# A nanobody interface on ribosomal protein bL21

The target is large ribosomal subunit protein bL21: MYAIIESGGKQYKVQEGSAINVEKLDAEVGTTVEISKVLLVGNDGKVTVGTPVVEGSKVVAKILEHGKAKKVIAFRYKPKKHVRVKKGHRQPYTKIAIESISI

The starting nanobody is: EVQLVESGGRLVRTGGSLRLSCAASGRTDSIDQMGWFRQAPGKEREVVAAIYGGGGTTWHADFVKGRFTISRDNAKNTVYLQMNSLKPEDTAVYYCAAVDEDRYGTIYDYWGQGTQVTVSS

Structure prediction before any mutation:
Amino acid sequence: MYAIIESGGKQYKVQEGSAINVEKLDAEVGTTVEISKVLLVGNDGKVTVGTPVVEGSKVVAKILEHGKAKKVIAFRYKPKKHVRVKKGHRQPYTKIAIESISI
Amino acid sequence: EVQLVESGGRLVRTGGSLRLSCAASGRTDSIDQMGWFRQAPGKEREVVAAIYGGGGTTWHADFVKGRFTISRDNAKNTVYLQMNSLKPEDTAVYYCAAVDEDRYGTIYDYWGQGTQVTVSS
């Protein structure tokens, strides 16, 4: 069984027991949250599609950590010389563990 | 590319203990998450326990909390399931599974062949 959820304007394919990084959530580490924006549930080849959400469904997740993604080092090339310019960009995220998917 | 081999499944009595092992081989440096699943005859496969990152954070399903413990030995690329206080309801084929961070990131795509655990009264 898997679900497609929406959180922070992004969509994620999730399975019970997996962990994912999502757009930062305002919740404390160690707490659980319910995600009711469930767009689709797939089970044994049967797919239930939301209109726009699958009503009566929810995904229960545990907050594991908050952080920022690893820096992305941007390479910038200058004429006549090789000069590397580092530009850090770190996207805030929340890692959640998917505890249950219910319909 | 990644191969998972479970071992340790056998017949045990109710109240007994058993340790399952799952050895990972191949391209294991991208394996981030591993878990144990089980499937009893005529039932859907269900997640039992999972371990995230380099062996830091663990999760256990409520029906095994206090009885089963997942652990990981990163030097051996091996994940364990210590099963205590076994019940007949724990009888199932136990599967090891892994998430490839480089391939899909969030879905268990690598599976072992399974090891049979049978708990008799």
């Amino acid at each position: 069984m898997y679900a497609i959820i929406e959180s922070g304007g992004k969509q994620y394919k999730v399975q019970e027991g997996s962990a994912i990084n999502v757009e930062k959530l305002d919740a404390e580490v160690g707490t659980t949250v319910e995600i009711s924006k469930v767009l689709l549930v797939g089970n044994d080849g049967k797919v239930t599609v939301g209109t726009p959400v699958v009503e009566g469904s929810k995904v229960v997740a545990k907050i594991l950590e908050h952080g920022k993604a690893k820096k992305v080092i941007a390479f910038r090339y200058k004429p006549k010389k090789h000069v590397r310019v580092k530009k850090g960009h770190r996207q805030p995220y929340t890692k959640i563990a998917i505890e249950s998917i219910s319909i | 590319e990644v191969q998972l081999v479970e071992s340790g499944g056998r017949l045990v009595r109710t109240g007994g203990s058993l340790r399952l092992s799952c050895a990972a081989s191949g391209r294991t440096d991208s394996i981030d998450q591993m878990g144990w699943f089980r499937q009893a005859p005529g039932k859907e496969r269900e997640v039992v326990a999972a371990i995230y990152g380099g062996g830091g954070t663990t999760w256990h399903a409520d029906f095994v909390k206090g009885r089963f413990t997942i652990s990981r030995d990163n030097a051996k690329n091996t994940v364990y399931l210590q099963m205590n206080s076994l019940k007949p309801e724990d009888t199932a084929v136990y599967y090891c599974a892994a998430v490839d961070e480089d391939r899909y990131g969030t879905i268990y795509d690598y599976w072992g062949q399974g090891t049979q655990v049978t708990v008799s009264s």

The site centres on two strand segments of the target, K10–Q15 and G17–N21, with L64, A97 and E99 on nearby strands. The nanobody's CDR3 lies against target K13 to I20, its CDR1 meets A19, and its CDR2 reaches from G17 across to L64. Numbering is sequential along each chain and follows no antibody scheme. All structures and outcomes here are computed predictions, untested by experiment. Each candidate is made from the working design, the best so far, and compared with it.

## CDR2 over the G17–A19 strand

The first candidate carries Y52Q. Binder Y52 hydrogen-bonds to the backbone of target G17 and rests against G17, S18, A19, L64 and A97. Predicted affinity decreases. The candidate has no reliable pose, but glutamine plausibly cannot cover the surface that the ring does.

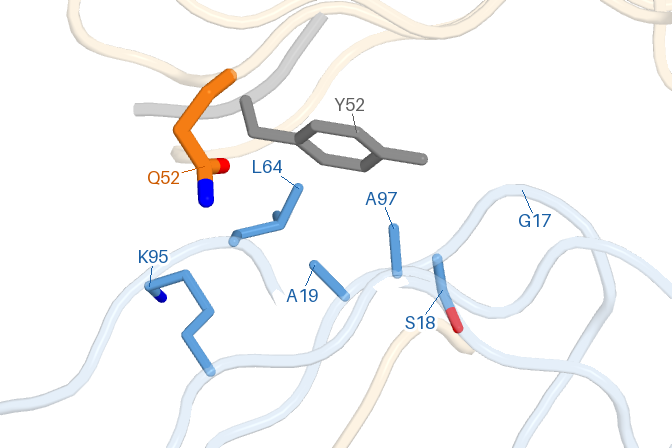
Y52Q laid onto the earlier pose near target G17–A19, L64 and A97, with the old side chain gray, the new one orange and target residues blue. Dashes in these pictures mark polar contacts in a single prediction; some don't hold up in repeat predictions, and the text doesn't count them.

Y52I exchanges the same ring, and its bond to target G17, for a branched hydrocarbon. This lowers predicted affinity, and the nanobody cannot be placed with confidence. Hydrophobicity alone seems insufficient here.

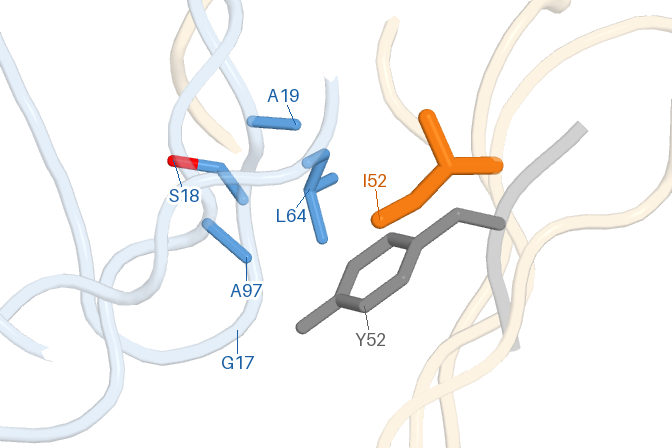
Y52I beside target G17–A19, L64 and A97.

## CDR3 along K13–Q15

T106A shortens a binder threonine that touches target I20 and hydrogen-bonds to the K13 backbone through its side chain and to S18 through its main chain. Predicted affinity increases, and the candidate becomes the working design. A106 keeps the S18 bond and pairs backbone to backbone with K13, which binder Y104 now also touches. The smaller side chain probably lets the two main chains approach each other.

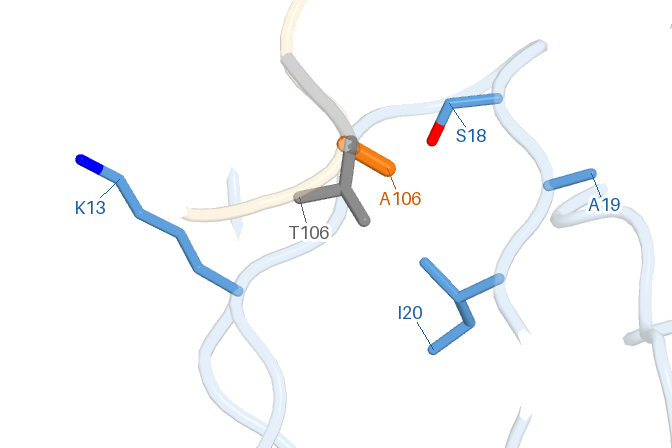
T106A with target K13 and S18–I20.

Next door, I107L alters a side chain lying against target K13, V14 and Q15. The result is a decrease in predicted affinity. Leucine touches the same residues, so the contacts do not explain the loss; its different branching may fit less well.

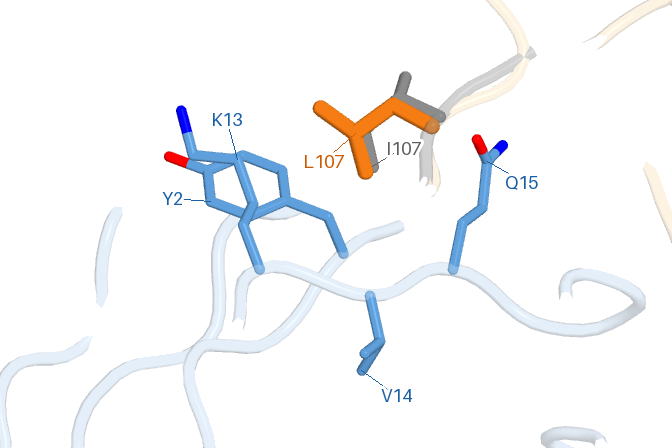
I107L with target Y2 and K13–Q15.

## CDR1 and CDR2 around G17 and A19

A50T enlarges a CDR2 alanine that only grazes target G17. Predicted affinity decreases sharply, and no dependable pose emerges. There may be little room beyond a methyl group.

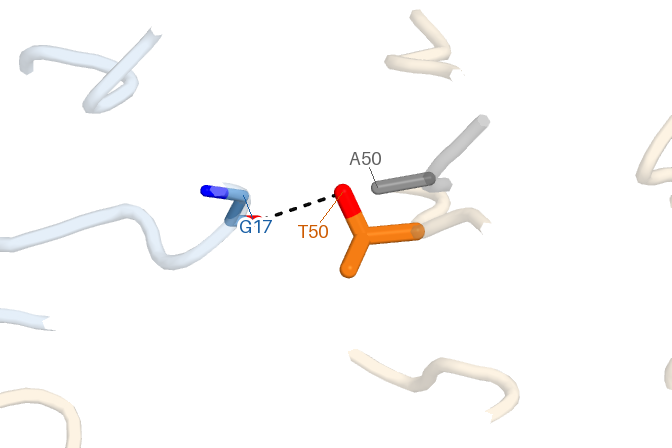
A50T beside target G17.

In CDR1, Q33N shortens a glutamine that lies against target A19 and hydrogen-bonds to its backbone. Predicted affinity falls. Asparagine retains the bond but loses the packing, which suggests that glutamine's extra methylene is useful.

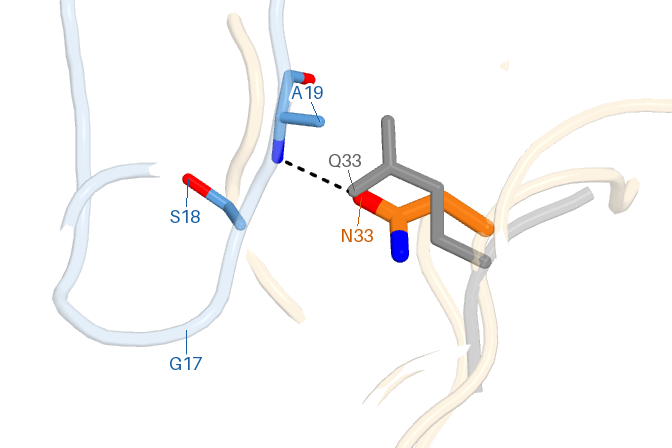
Q33N facing target G17–A19.

Y52Q recurs, now alongside A106, removing the ring that spans target G17–A19, L64 and A97. This time the decrease in predicted affinity is large. The pose is again uncertain, leaving the heavier penalty unexplained.

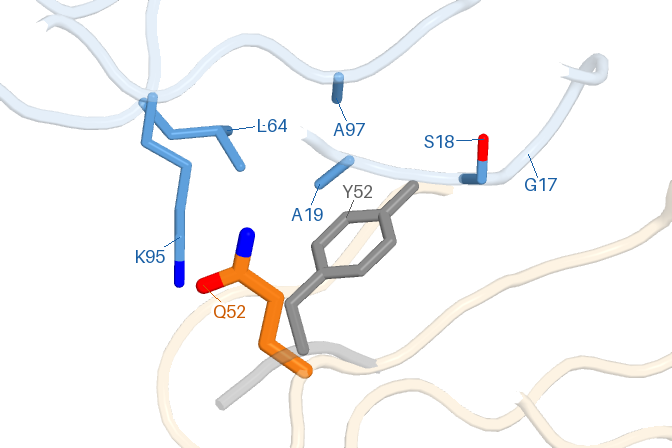
Y52Q laid onto the earlier pose near target G17–A19, L64, K95 and A97.

Q33L puts a hydrocarbon in place of the amide that bonds to target A19. A steep decrease in predicted affinity follows, with no trustworthy pose. Since asparagine keeps that bond and costs less, the polar group appears to matter more than the packing.

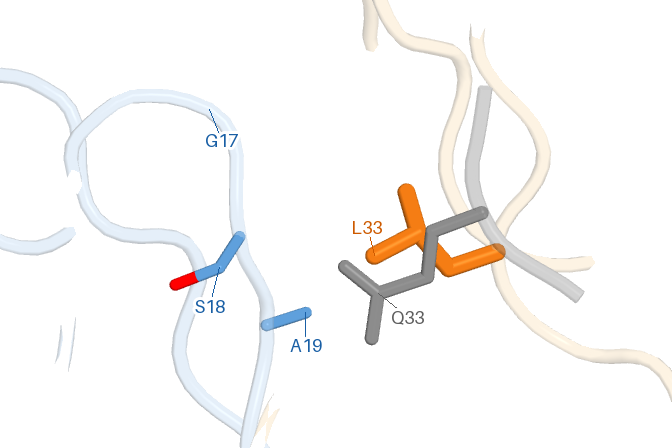
Q33L facing target G17–A19.

## CDR3 and CDR2 across both strands

Y104Q replaces the CDR3 ring that leans on target K13. Predicted affinity is essentially unchanged, and the working design keeps Y104. Glutamine makes no lasting target contact, so the ring's contact with K13 seems to contribute little.

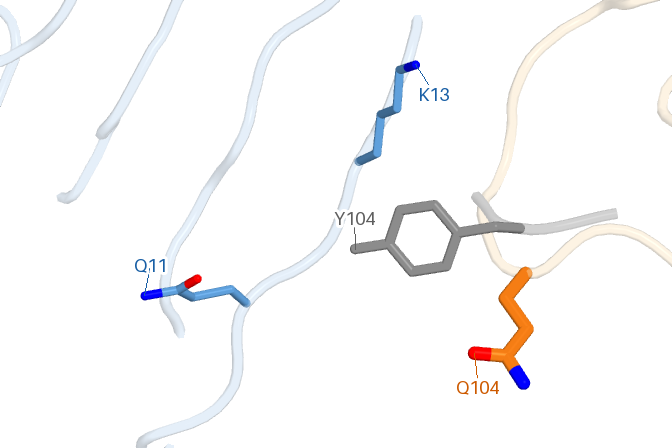
Y104Q near target Q11 and K13.

Y52M substitutes a flexible, nonpolar chain for the tyrosine that bonds to target G17 and reaches L64. It decreases predicted affinity. Methionine still covers G17–A19 and A97 but loses the bond and L64, while binder Y104 and Y108 lose their packing against target K13 and Q15, respectively. The tyrosine may therefore help seat CDR3 as well.

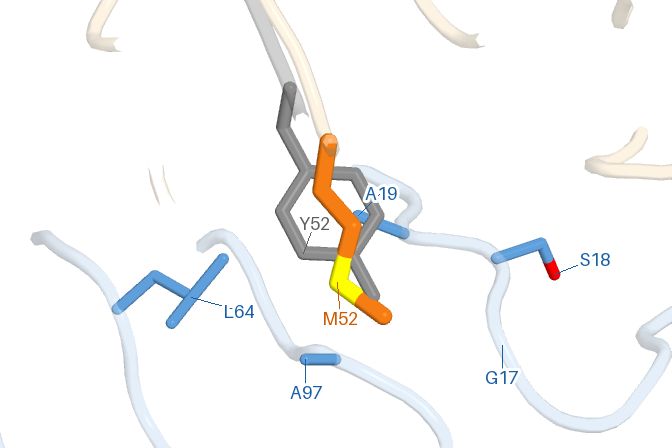
Y52M beside target G17–A19, L64 and A97.

A106V adds bulk where the binder's main chain bonds to target K13 and S18. Predicted affinity drops greatly, and the placement becomes unreliable. A branched side chain probably crowds this backbone pairing; threonine could partly compensate with its hydroxyl, whereas valine cannot.

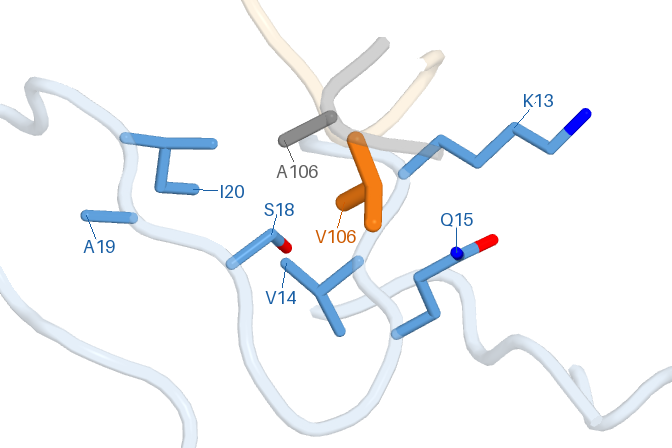
A106V among target K13–Q15 and S18–I20.

I107E introduces a charge where isoleucine rests on target K13–Q15. Predicted affinity decreases. The pose shifts and the glutamate finds no stable partner. Binder D32 gains a salt bridge to target K95, but binder W59 and Y108 lose their hydrogen bonds to target E99 and Q15, and Y104 leaves K13. Despite the nearby lysine, this position seems to need nonpolar packing.

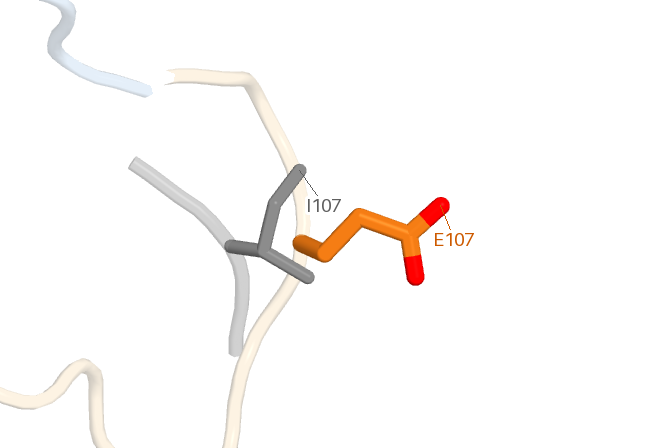
I107E, with the old binder laid onto the new pose and no target residue close enough to draw.

Y52H offers a smaller ring where tyrosine covers target G17–A19, L64 and A97. The candidate has lower predicted affinity. Histidine keeps the G17 hydrogen bond and touches S18 and A19, but falls short of L64 and A97. Binder A50 and W59 settle against G17 as Y108 loses its packing there. The bond apparently does not suffice without tyrosine's reach.

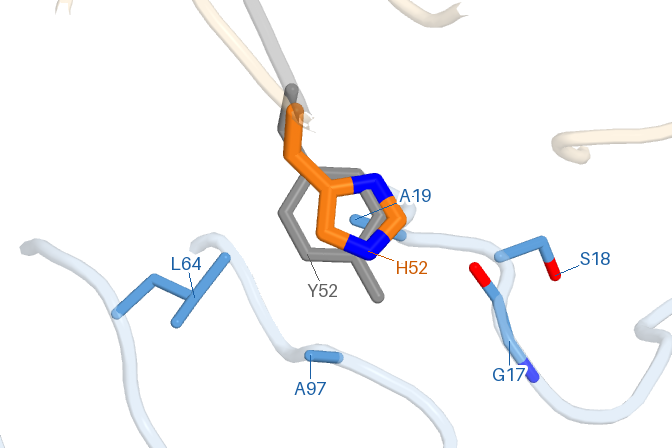
Y52H beside target G17–A19, L64 and A97.

With Y52T, a short hydroxyl-bearing side chain takes over that same patch. Predicted affinity again decreases. Threonine touches only target K95, while binder Q33 gains contact with S18 and binder T57 bonds to E65. These additions seem unable to replace the ring's contacts.

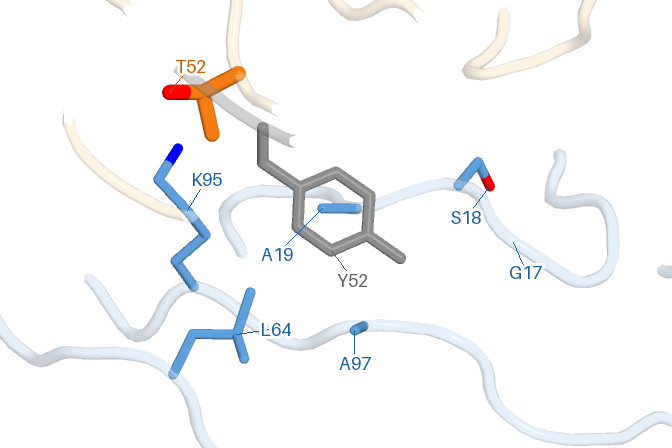
Y52T beside target G17–A19, L64, K95 and A97.

G105S adds a side chain to a CDR3 glycine in marginal contact with target K13. Predicted affinity increases greatly, and the edit joins T106A in the working design. Serine itself only brushes K13 and I20, while binder Y104 moves from target K13 to Y12. These modest changes do not fully explain the gain; serine may restrict the loop to a favorable shape.

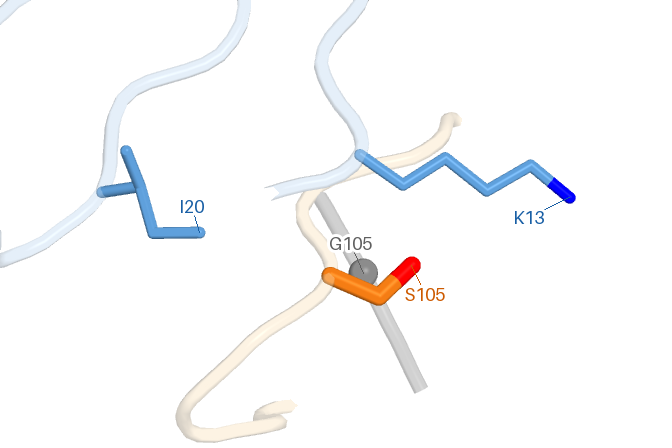
G105S near target K13 and I20.

In this background, Y52S removes the ring that bonds to target G17 and covers S18, A19, L64 and A97. Predicted affinity declines. Serine holds no persistent contact and is probably too short, although binder T57 gains a bond to target E65 and W59 now meets A97.

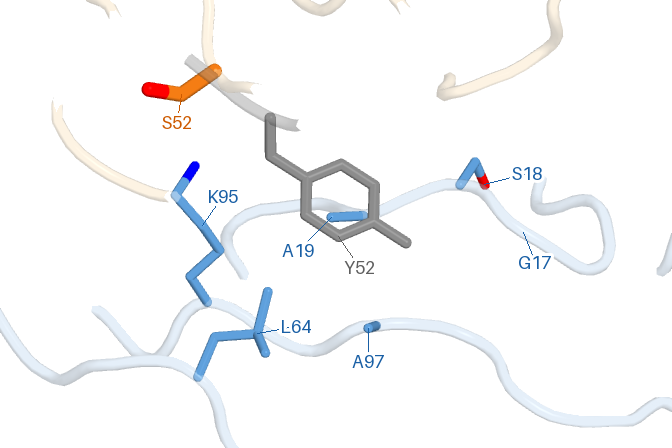
Y52S beside target G17–A19, L64, K95 and A97.

## CDR3 ahead of the paired strand, and the base of CDR2

D100L changes a CDR3 aspartate that has no consistent contact with the target. Predicted affinity increases, so the edit is carried forward. Leucine makes no such contact either, leaving the gain unexplained by the interface. An effect on the loop's own packing or charge is possible.

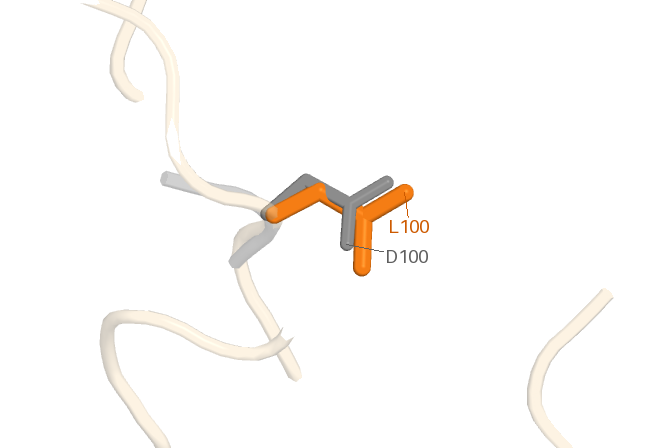
D100L, with no target residue near enough to draw.

Y104E replaces a ring that now lies against target K10 and Y12, on a residue whose backbone pairs with K13. Predicted affinity holds about level, and the edit is not kept. Glutamate loses the packing but preserves the backbone bond, suggesting that the main chain matters more here.

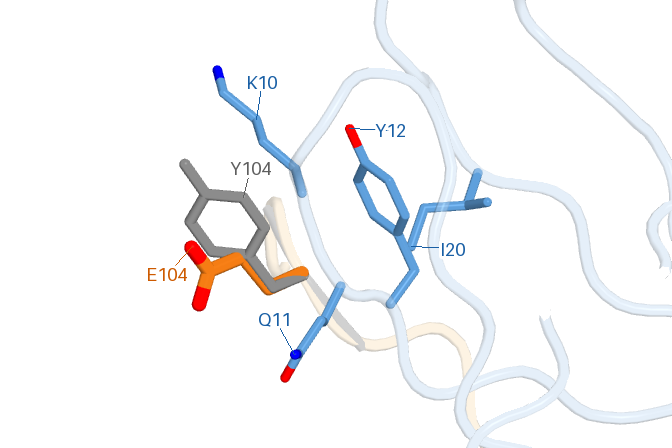
Y104E near target K10–Y12 and I20.

A50R places a long, charged side chain where alanine just reaches target G17. Predicted affinity decreases markedly, and no credible pose is found. As with threonine, crowding is the likely cause.

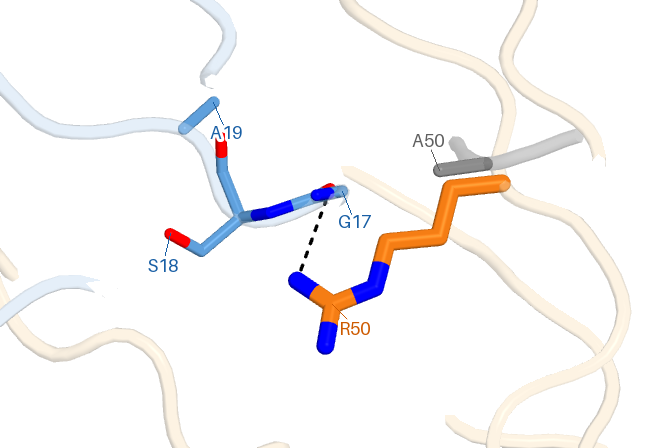
A50R facing target G17–A19.

## What the target wants from a binder

The best design overall carries D100L/G105S/T106A, with a confidently modelled interface and far higher predicted affinity than the start. Its sequence is: EVQLVESGGRLVRTGGSLRLSCAASGRTDSIDQMGWFRQAPGKEREVVAAIYGGGGTTWHADFVKGRFTISRDNAKNTVYLQMNSLKPEDTAVYYCAAVLEDRYSAIYDYWGQGTQVTVSS

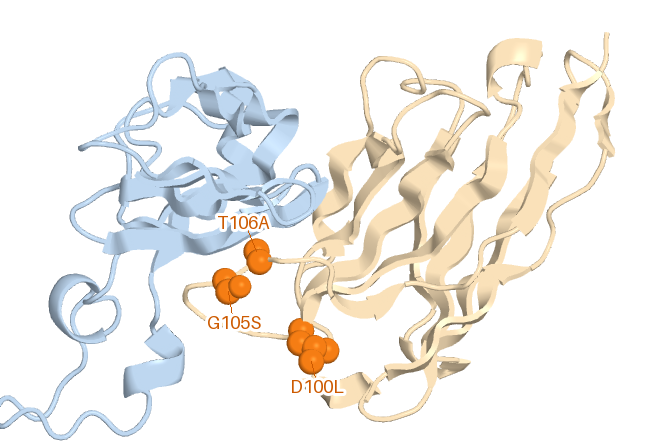
The final complex, with the target pale blue, the binder pale orange and the D100L/G105S/T106A side chains as orange spheres.

The predictions favor a binder that hydrogen-bonds to the target's exposed backbone at K13, G17 and A19. Tyrosine is preferred at binder position 52, where it both bonds to G17 and reaches L64 and A97, and glutamine at 33, where it both bonds to and lies against A19. In CDR3, they favor serine at 105, a small alanine at 106 and isoleucine at 107, with leucine over aspartate at 100, away from direct contact. Binder Y108 and W59 also engage the target, around Q15–S18 and at E99 respectively, although neither is varied. Position 104 tolerates glutamine or glutamate.

The predictions disfavor side chains larger than alanine at binder positions 50 and 106, a shorter or nonpolar residue at 33, leucine or glutamate at 107, and every tested replacement of Y52.